Q: The target is the RelE/StbE replicon stabilization toxin: MRHSFEVSKSLEKEMEKLQKKNKRRFEALLSKMGEILDNPYHFKPLRHDMKGLRRVHIDKSFVLVFEIVEAENKVIFWDIAHHDDIYK

The starting binder is a nanobody, numbered sequentially along its chain: QVQLVESGGGVVQPGRSLRLSCAASGFTFSESQMGWYRQAPGKQRELVASIFVSNALTNYADSVKGRFTISRDNSKNTMYLQMNSLKPEDTAVYYCAKIDRYRRSGLKLYWGQGTQVTVSS

Predicted structure:
Amino acid sequence: MRHSFEVSKSLEKEMEKLQKKNKRRFEALLSKMGEILDNPYHFKPLRHDMKGLRRVHIDKSFVLVFEIVEAENKVIFWDIAHHDDIYK
Amino acid sequence: QVQLVESGGGVVQPGRSLRLSCAASGFTFSESQMGWYRQAPGKQRELVASIFVSNALTNYADSVKGRFTISRDNSKNTMYLQMNSLKPEDTAVYYCAKIDRYRRSGLKLYWGQGTQVTVSS
């Protein structure tokens, strides 16, 4: 059963900037979002994640943060950040 | 501020098609996640389909998958729902929605007025 999805307002804004300033990264992000929706559990958590929070590289420098909301069979795409800045 | 105006509803026989439109204003449509919801008599409003900023990222309820197609034309600030092979159980008021997901405050939905779709013999 395929997961539904939502994109956070903050990620929406970042993708708007990417579409204008780095189309290659924008397209990589869209492609990765599709992969995640096909099989969200393929991407293991970086640490323990009791809420289903997961991180995945979209390229060498940037990470997509997403959440699996199991009760709703839904993926929420939360944020993109440089891997050096993800925890700030 | 956010204004969503649905059109295209009507009364049709089973097996026929309808195309709903949602004209959007008061926000940057091309950057916004949008969706169609419906509410049948006596039921809760449910998501039918949603679309991110392009036609490549879409989502459908299982009950409409393969029959309904959501799309958007950002140049016209308009979202569409193509409804094929309509069934009596598709009878509902259909609402256009702007979908905002916030980290702390949760889901915020902005609604249109709704358009009635009735599928009956």

Where do they meet?

A: All structures and binding changes here come from a model's predictions, not from measurement. The binder's CDR2 loop covers a hydrophobic patch formed by target strand residues Phe5 and Val7 and helix residues Met15, Leu30 and Met33. CDR1 reaches that strand and the target's Glu12 and Glu16, while CDR3 meets its Glu6, Lys9 and Trp78.

Q: What does the first step, Ser50Thr/Phe52Met, do?

A: Binder Ser50 grazes target Phe5, and Phe52 lies across the hydrophobic patch. Predicted affinity is about the same, so the start remains the baseline. Thr50 behaves like serine, and Met52 keeps target Phe5, Val7, Met15 and Met33, suggesting that a long, flexible hydrophobe can replace the ring.

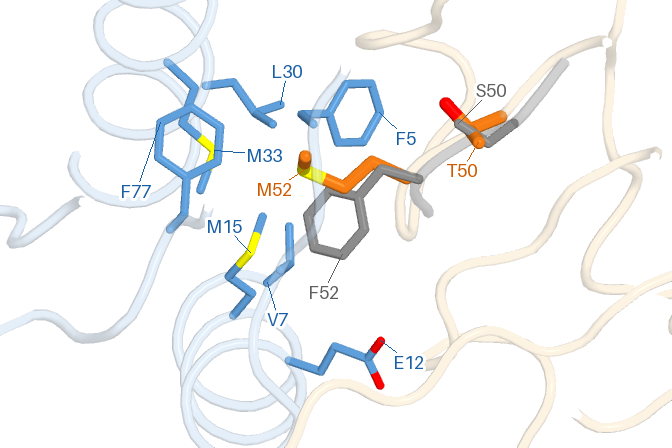
Ser50Thr/Phe52Met near target Phe5, Val7, Met15 and Met33, with old side chains gray, new ones orange and target residues blue. In every panel, a dashed line is a polar contact in that particular model; only those that persist from model to model count as bonds in the text.

Q: And Val53Ala/Gly106Glu?

A: Val53 brushes target Phe26, while Gly106 has no stable partner. The pair is expected to enhance affinity and becomes the baseline. Ala53 lightly touches target Leu30 and Glu106 stays unengaged, but binder Thr28, Glu31 and Arg104 now meet target Glu16, Phe26 and Glu67, respectively. A smaller residue 53 may let the loops settle, though neither substitution is tested alone.

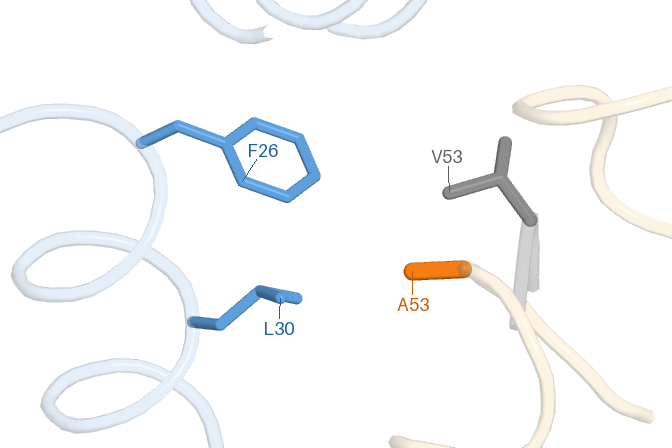
Val53Ala beside target Phe26 and Leu30.

Q: What about Phe52Ile/Arg101Met?

A: Phe52 covers the patch, and Arg101 in CDR3 forms a salt bridge with target Glu6. By the model, this variant is far less likely to bind. Ile52 reaches only target Phe5, and Met101 keeps the backbone hydrogen bond to target Lys9 but cannot form the bridge. Either loss could matter.

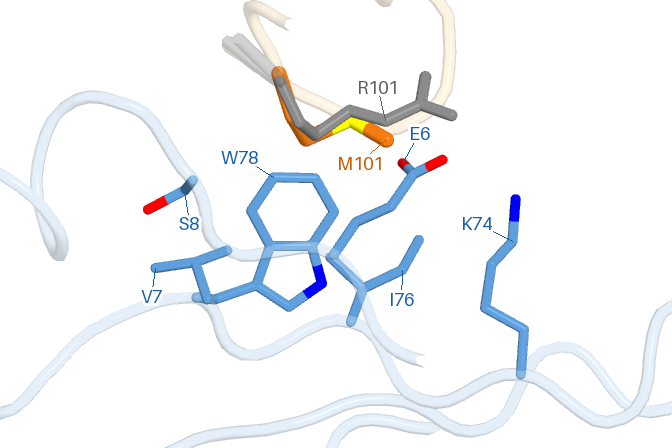
Arg101Met among target Glu6, Ser8, Ile76 and Trp78.

Q: How does Gln33Ile fare?

A: Gln33 in CDR1 hydrogen-bonds to the target backbone at Phe5 and Val7. Replacing it is expected to reduce affinity sharply, and the model cannot place the binder reliably. Isoleucine's side chain makes no hydrogen bonds, so it probably leaves that strand's polar backbone unsatisfied.

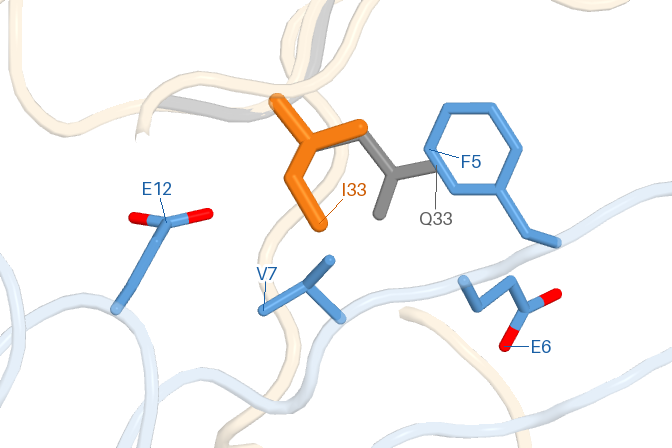
Gln33Ile, overlaid on the earlier pose, with target Phe5, Glu6 and Val7.

Q: What happens with Thr28Lys/Arg103Ile?

A: Thr28 rests against target Glu16, and Arg103 skims target Trp78. Predicted binding is much weaker, with no dependable arrangement of the complex. Lysine might seem suited to a nearby glutamate, but there are no trustworthy contacts to show which substitution hurts.

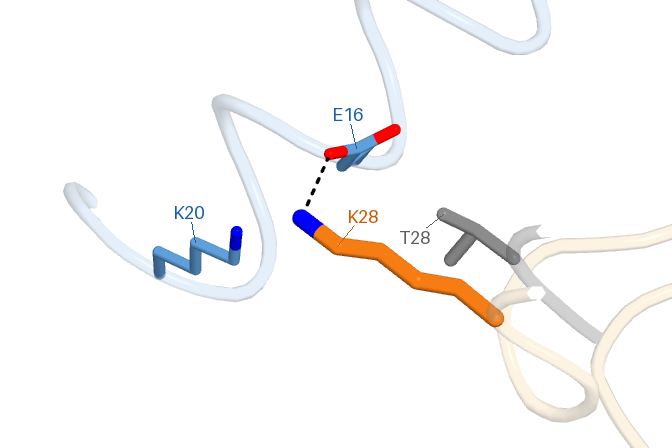
Thr28Lys near target Glu16 and Lys20.

Q: And Tyr102Gly?

A: Tyr102 lies against target Lys9. The model finds binding far less likely and settles on no clear placement. Glycine removes the side chain and frees the backbone, which may both uncover the lysine and loosen CDR3.

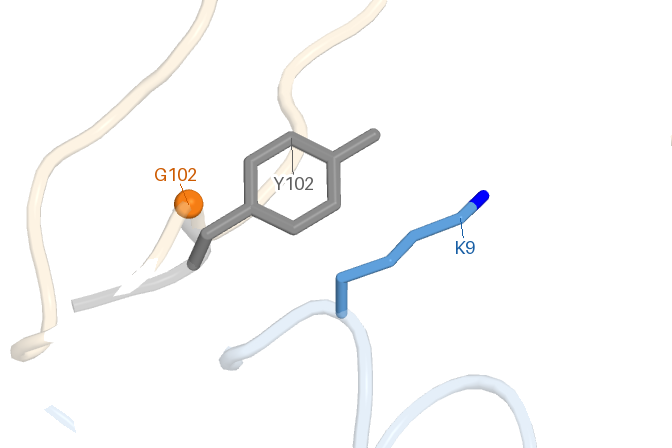
Tyr102Gly, overlaid on the earlier pose, beside target Lys9.

Q: What does Arg103Ser do?

A: Arg103 has only that glancing contact with target Trp78. Serine is expected to enhance affinity greatly and joins the baseline. It touches Trp78 just as lightly, but binder Glu31 gains target Gln19, and binder Asn59 hydrogen-bonds to the target's Phe5 backbone. Shedding a bulky, little-used charge may help the whole binder seat itself.

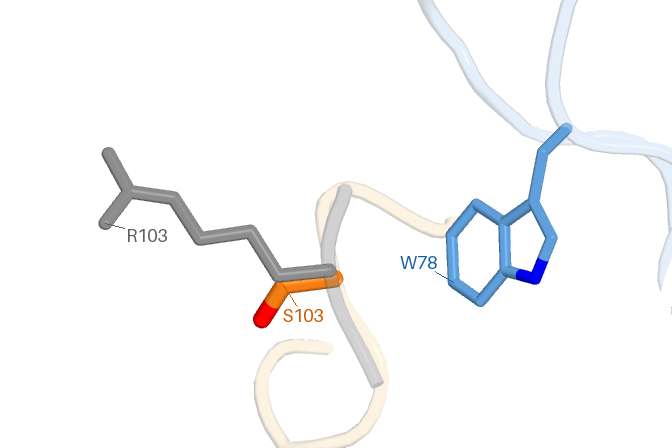
Arg103Ser next to target Trp78.

Q: How about Phe52Val/Leu57Val?

A: Both CDR2 residues touch target Phe5 and Met33, and Phe52 also reaches Val7 and Met15. Modelled affinity falls steeply. Val57 keeps its partners, whereas Val52 meets only target Val7 and Glu12. As with isoleucine, a smaller branched residue at 52 seems to underfill the patch, though both come with a second substitution.

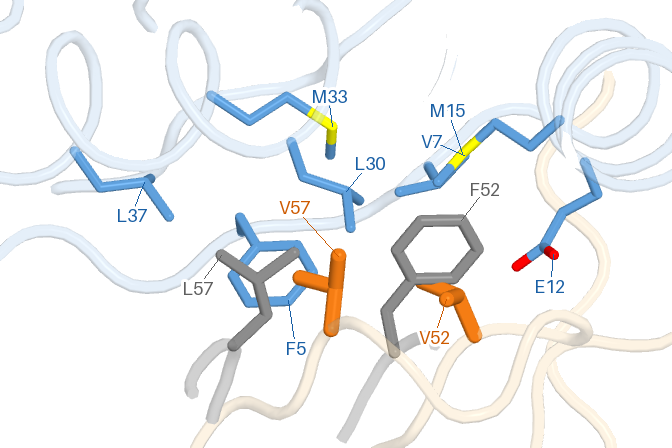
Phe52Val/Leu57Val with target Phe5, Val7, Met15 and Met33.

Q: And Thr28Tyr/Asn59Tyr?

A: Thr28 hydrogen-bonds to target Glu16, while Asn59 lies along target Ser4 and bonds to the Phe5 backbone. Expected affinity hardly moves, and the baseline stays. The tyrosines lose those bonds but keep the neighbors, and Tyr59 adds target His3, so extra surface may compensate.

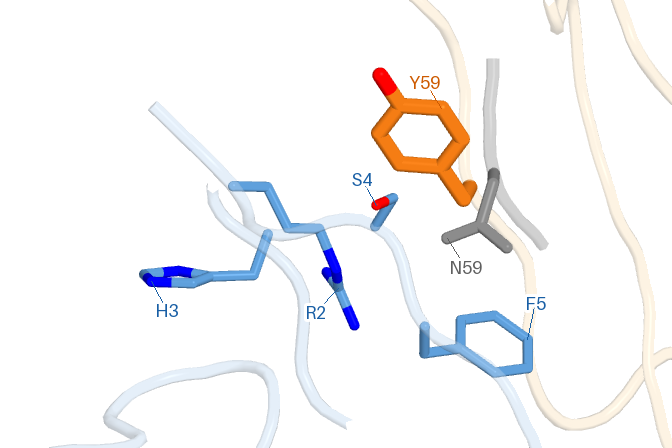
Asn59Tyr alongside target His3, Ser4 and Phe5.

Q: What comes of Asn59Ser/Tyr102Asn?

A: Asn59 holds the target strand, and Tyr102 flanks target Lys9. This step is expected to reduce affinity greatly. Ser59 still touches target Phe5 but loses Ser4 and the backbone bond, and Asn102 scarcely reaches Lys9. Both replacements may be too short.

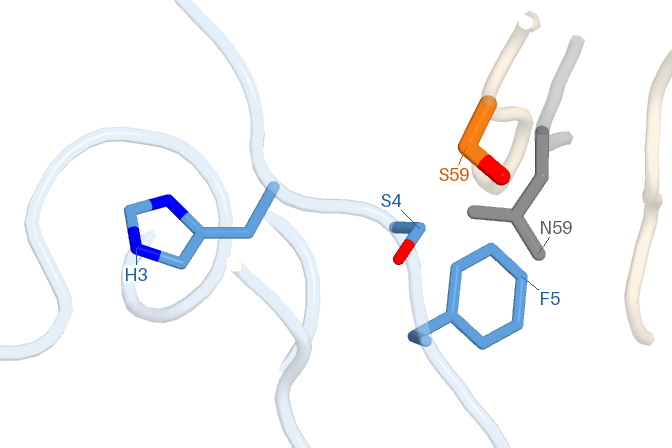
Asn59Ser by target His3, Ser4 and Phe5.

Q: What about Ser32Met/Ala53Ile?

A: These small residues make only faint contact, Ser32 with target Glu12 and Ala53 with target Leu30. The variant is far less likely to bind, by the model, and its position is uncertain. Larger side chains may crowd the loops, but no contacts confirm that.

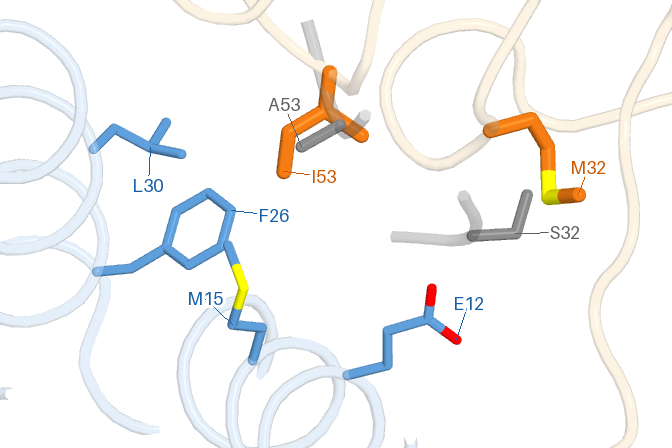
Ser32Met/Ala53Ile near target Glu12, Met15, Phe26 and Leu30.

Q: How does Glu31Thr/Thr58Val fare?

A: Glu31 sits against target Glu16, Gln19 and Phe26, and Thr58 grazes target Phe5. The pair is expected to enhance affinity and is carried forward. Both new residues keep those contacts, and binder Ser30 gains a hydrogen bond to Gln19. Removing a negative charge beside Glu16 plausibly helps, although Val58 may contribute.

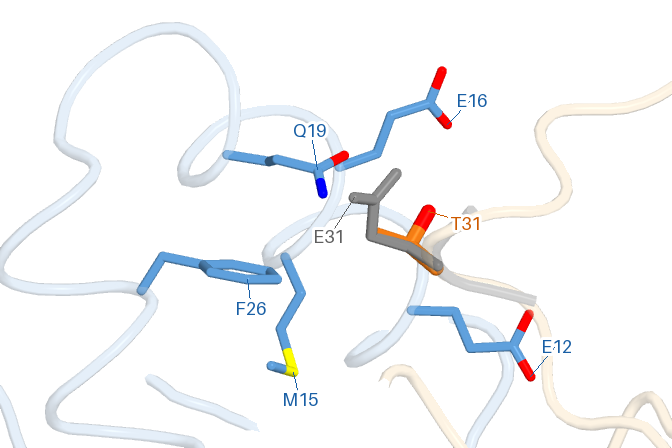
Glu31Thr facing target Glu16, Gln19 and Phe26.

Q: And Thr31Lys?

A: Thr31 contacts that same helical surface. Lysine lowers predicted affinity. It retains only target Glu16, and the hydrogen bonds from binder Thr28 and Ser30 disappear. Despite its complementary charge, the long side chain may disturb how CDR1 sits.

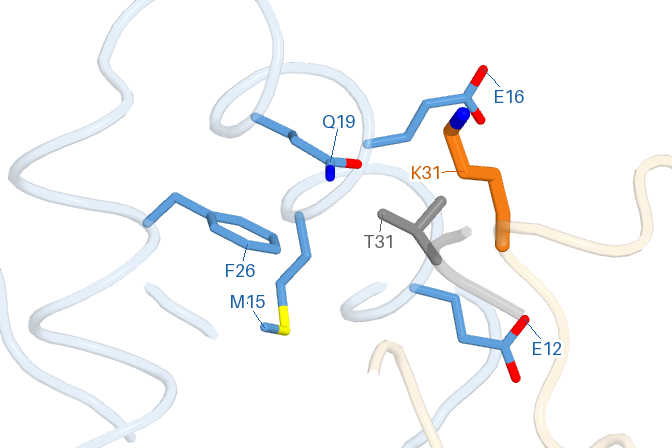
Thr31Lys with target Glu16, Gln19 and Phe26.

Q: What does Asn59Trp/Tyr102Asp do?

A: In the baseline, Asn59 meets target Ser4 and Phe5, and Tyr102 meets target Lys9. Binding becomes far less likely in the model. The binder docks differently, with Trp59 against target Phe26 and Leu30 and Asp102 lacking any lasting partner. Tryptophan may be too large for the strand site, or aspartate a poor stand-in for tyrosine.

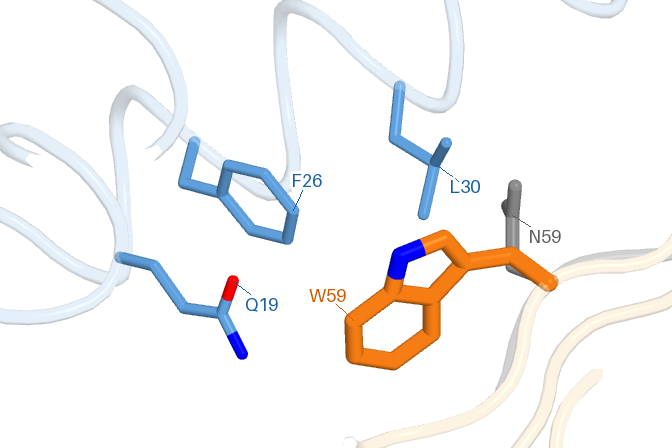
Asn59Trp, with the old binder overlaid on the new pose, near target Gln19, Phe26 and Leu30.

Q: How about Thr31Ala/Ser103Asp?

A: Thr31 touches target Glu16, Gln19 and Phe26, and Ser103 brushes target Trp78. Predicted affinity is essentially unchanged, so the baseline holds. Asp103 stays peripheral and Ala31 keeps only Glu16, while binder Lys98 gains a salt bridge to target Glu12. Either the lost contacts are dispensable or gains elsewhere offset them.

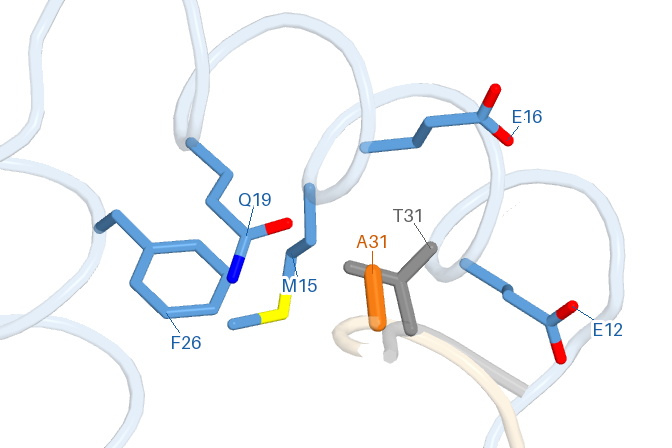
Thr31Ala beside target Glu16, Gln19 and Phe26.

Q: And Asp100Leu/Leu107Tyr?

A: Asp100 forms a salt bridge with target Lys9, and Leu107 just reaches target Glu6. This step is expected to reduce affinity. Leu100 still touches Lys9 but cannot pair with its charge, Tyr107 makes no persistent contact, and binder Asn59 loses its bond to the strand. The missing bridge is a plausible cause, though not an isolated one.

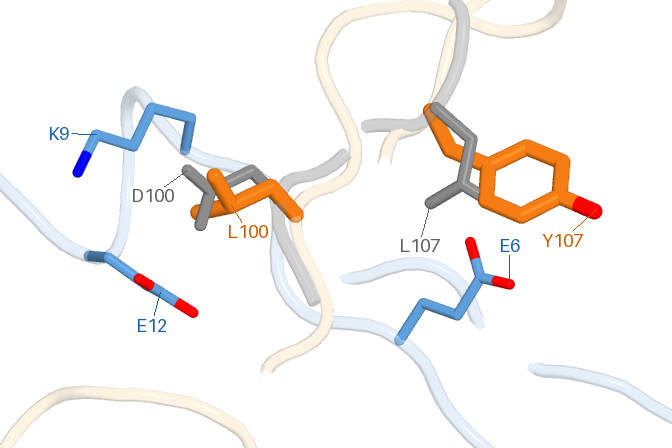
Asp100Leu/Leu107Tyr with target Glu6, Lys9 and Glu12.

Q: What happens with Asp100Glu/Tyr102Lys?

A: Both original residues lean on target Lys9, with Asp100 also near the like-charged target Glu12. The model predicts similar affinity, and the baseline stays. Glu100 preserves the salt bridge without that close repulsion, while Lys102 only skims Lys9. A long side chain may be enough at 102, or Glu100 may offset a loss there.

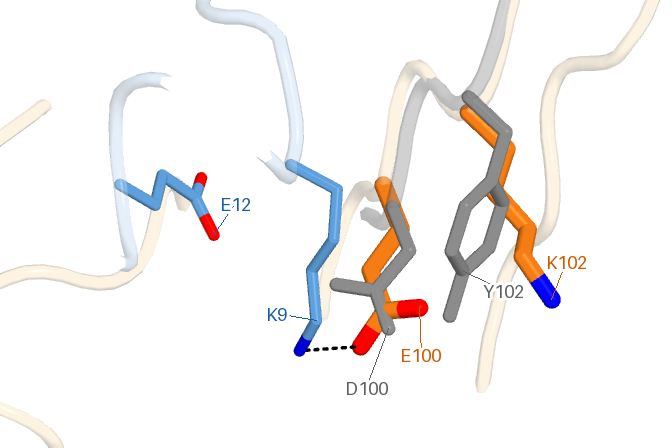
Asp100Glu/Tyr102Lys near target Lys9 and Glu12.

Q: What about Ser32His/Leu57Lys?

A: Ser32 lightly contacts target Glu12, and Leu57 covers target Phe5 and Met33. Expected affinity drops sharply, and no reliable complex emerges. Lysine would bring a charge onto the hydrophobic patch, and histidine could crowd CDR1, but their effects cannot be separated.

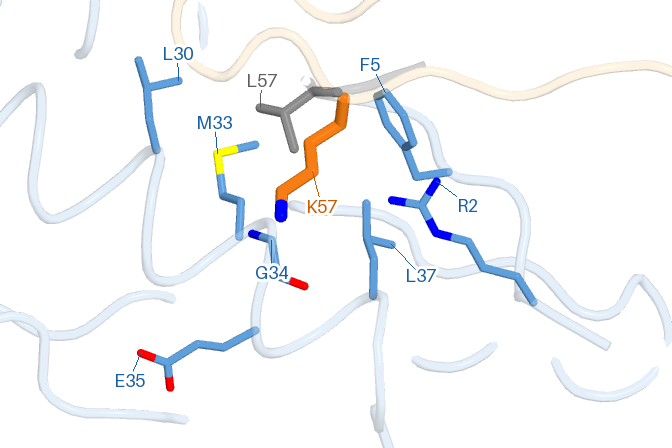
Leu57Lys, overlaid on the earlier pose, with target Phe5, Leu30 and Met33.

Q: Which design ranks highest overall?

A: The one carrying Glu31Thr/Val53Ala/Thr58Val/Arg103Ser/Gly106Glu. By the model, it is far more likely to bind than the start, and its interface is predicted with confidence.

Its sequence is: QVQLVESGGGVVQPGRSLRLSCAASGFTFSTSQMGWYRQAPGKQRELVASIFASNALVNYADSVKGRFTISRDNSKNTMYLQMNSLKPEDTAVYYCAKIDRYSRSELKLYWGQGTQVTVSS

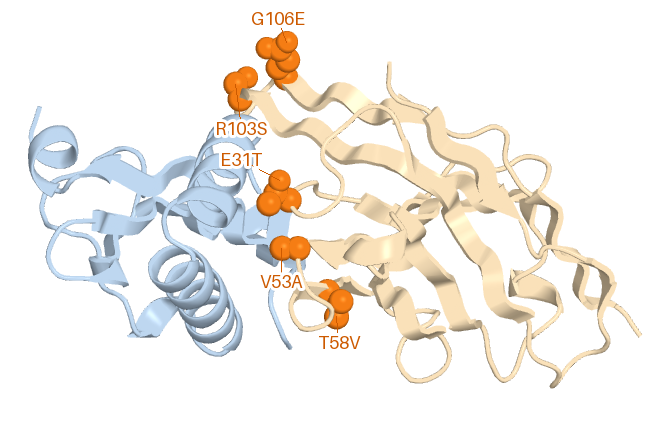
The whole final complex, with the target pale blue, the binder pale orange and side chains that differ from the start as orange spheres.

Q: So what does this target want from a binder?

A: The predictions favor hydrophobic cover for the target's Phe5, Val7, Met15 and Met33, with phenylalanine or methionine at binder position 52 and leucine at 57. Alongside, they favor hydrogen bonds to the target strand's backbone, especially from Gln33. Asn59 adds to these, although tyrosine appears tolerated there.

In CDR3, they favor an acidic residue at 100 and a sizeable side chain such as tyrosine at 102 around target Lys9, with Arg101 paired to target Glu6. Small residues suit binder positions 31, 32, 53 and 103.

The model disfavors isoleucine at 33, glycine at 102 and lysine at 31. Paired substitutions also argue, less directly, against valine or isoleucine at 52, charge at 57 and bulk at 32. An opposite charge nearby on the target is not enough to improve predicted binding, since the side chain apparently has to fit as well.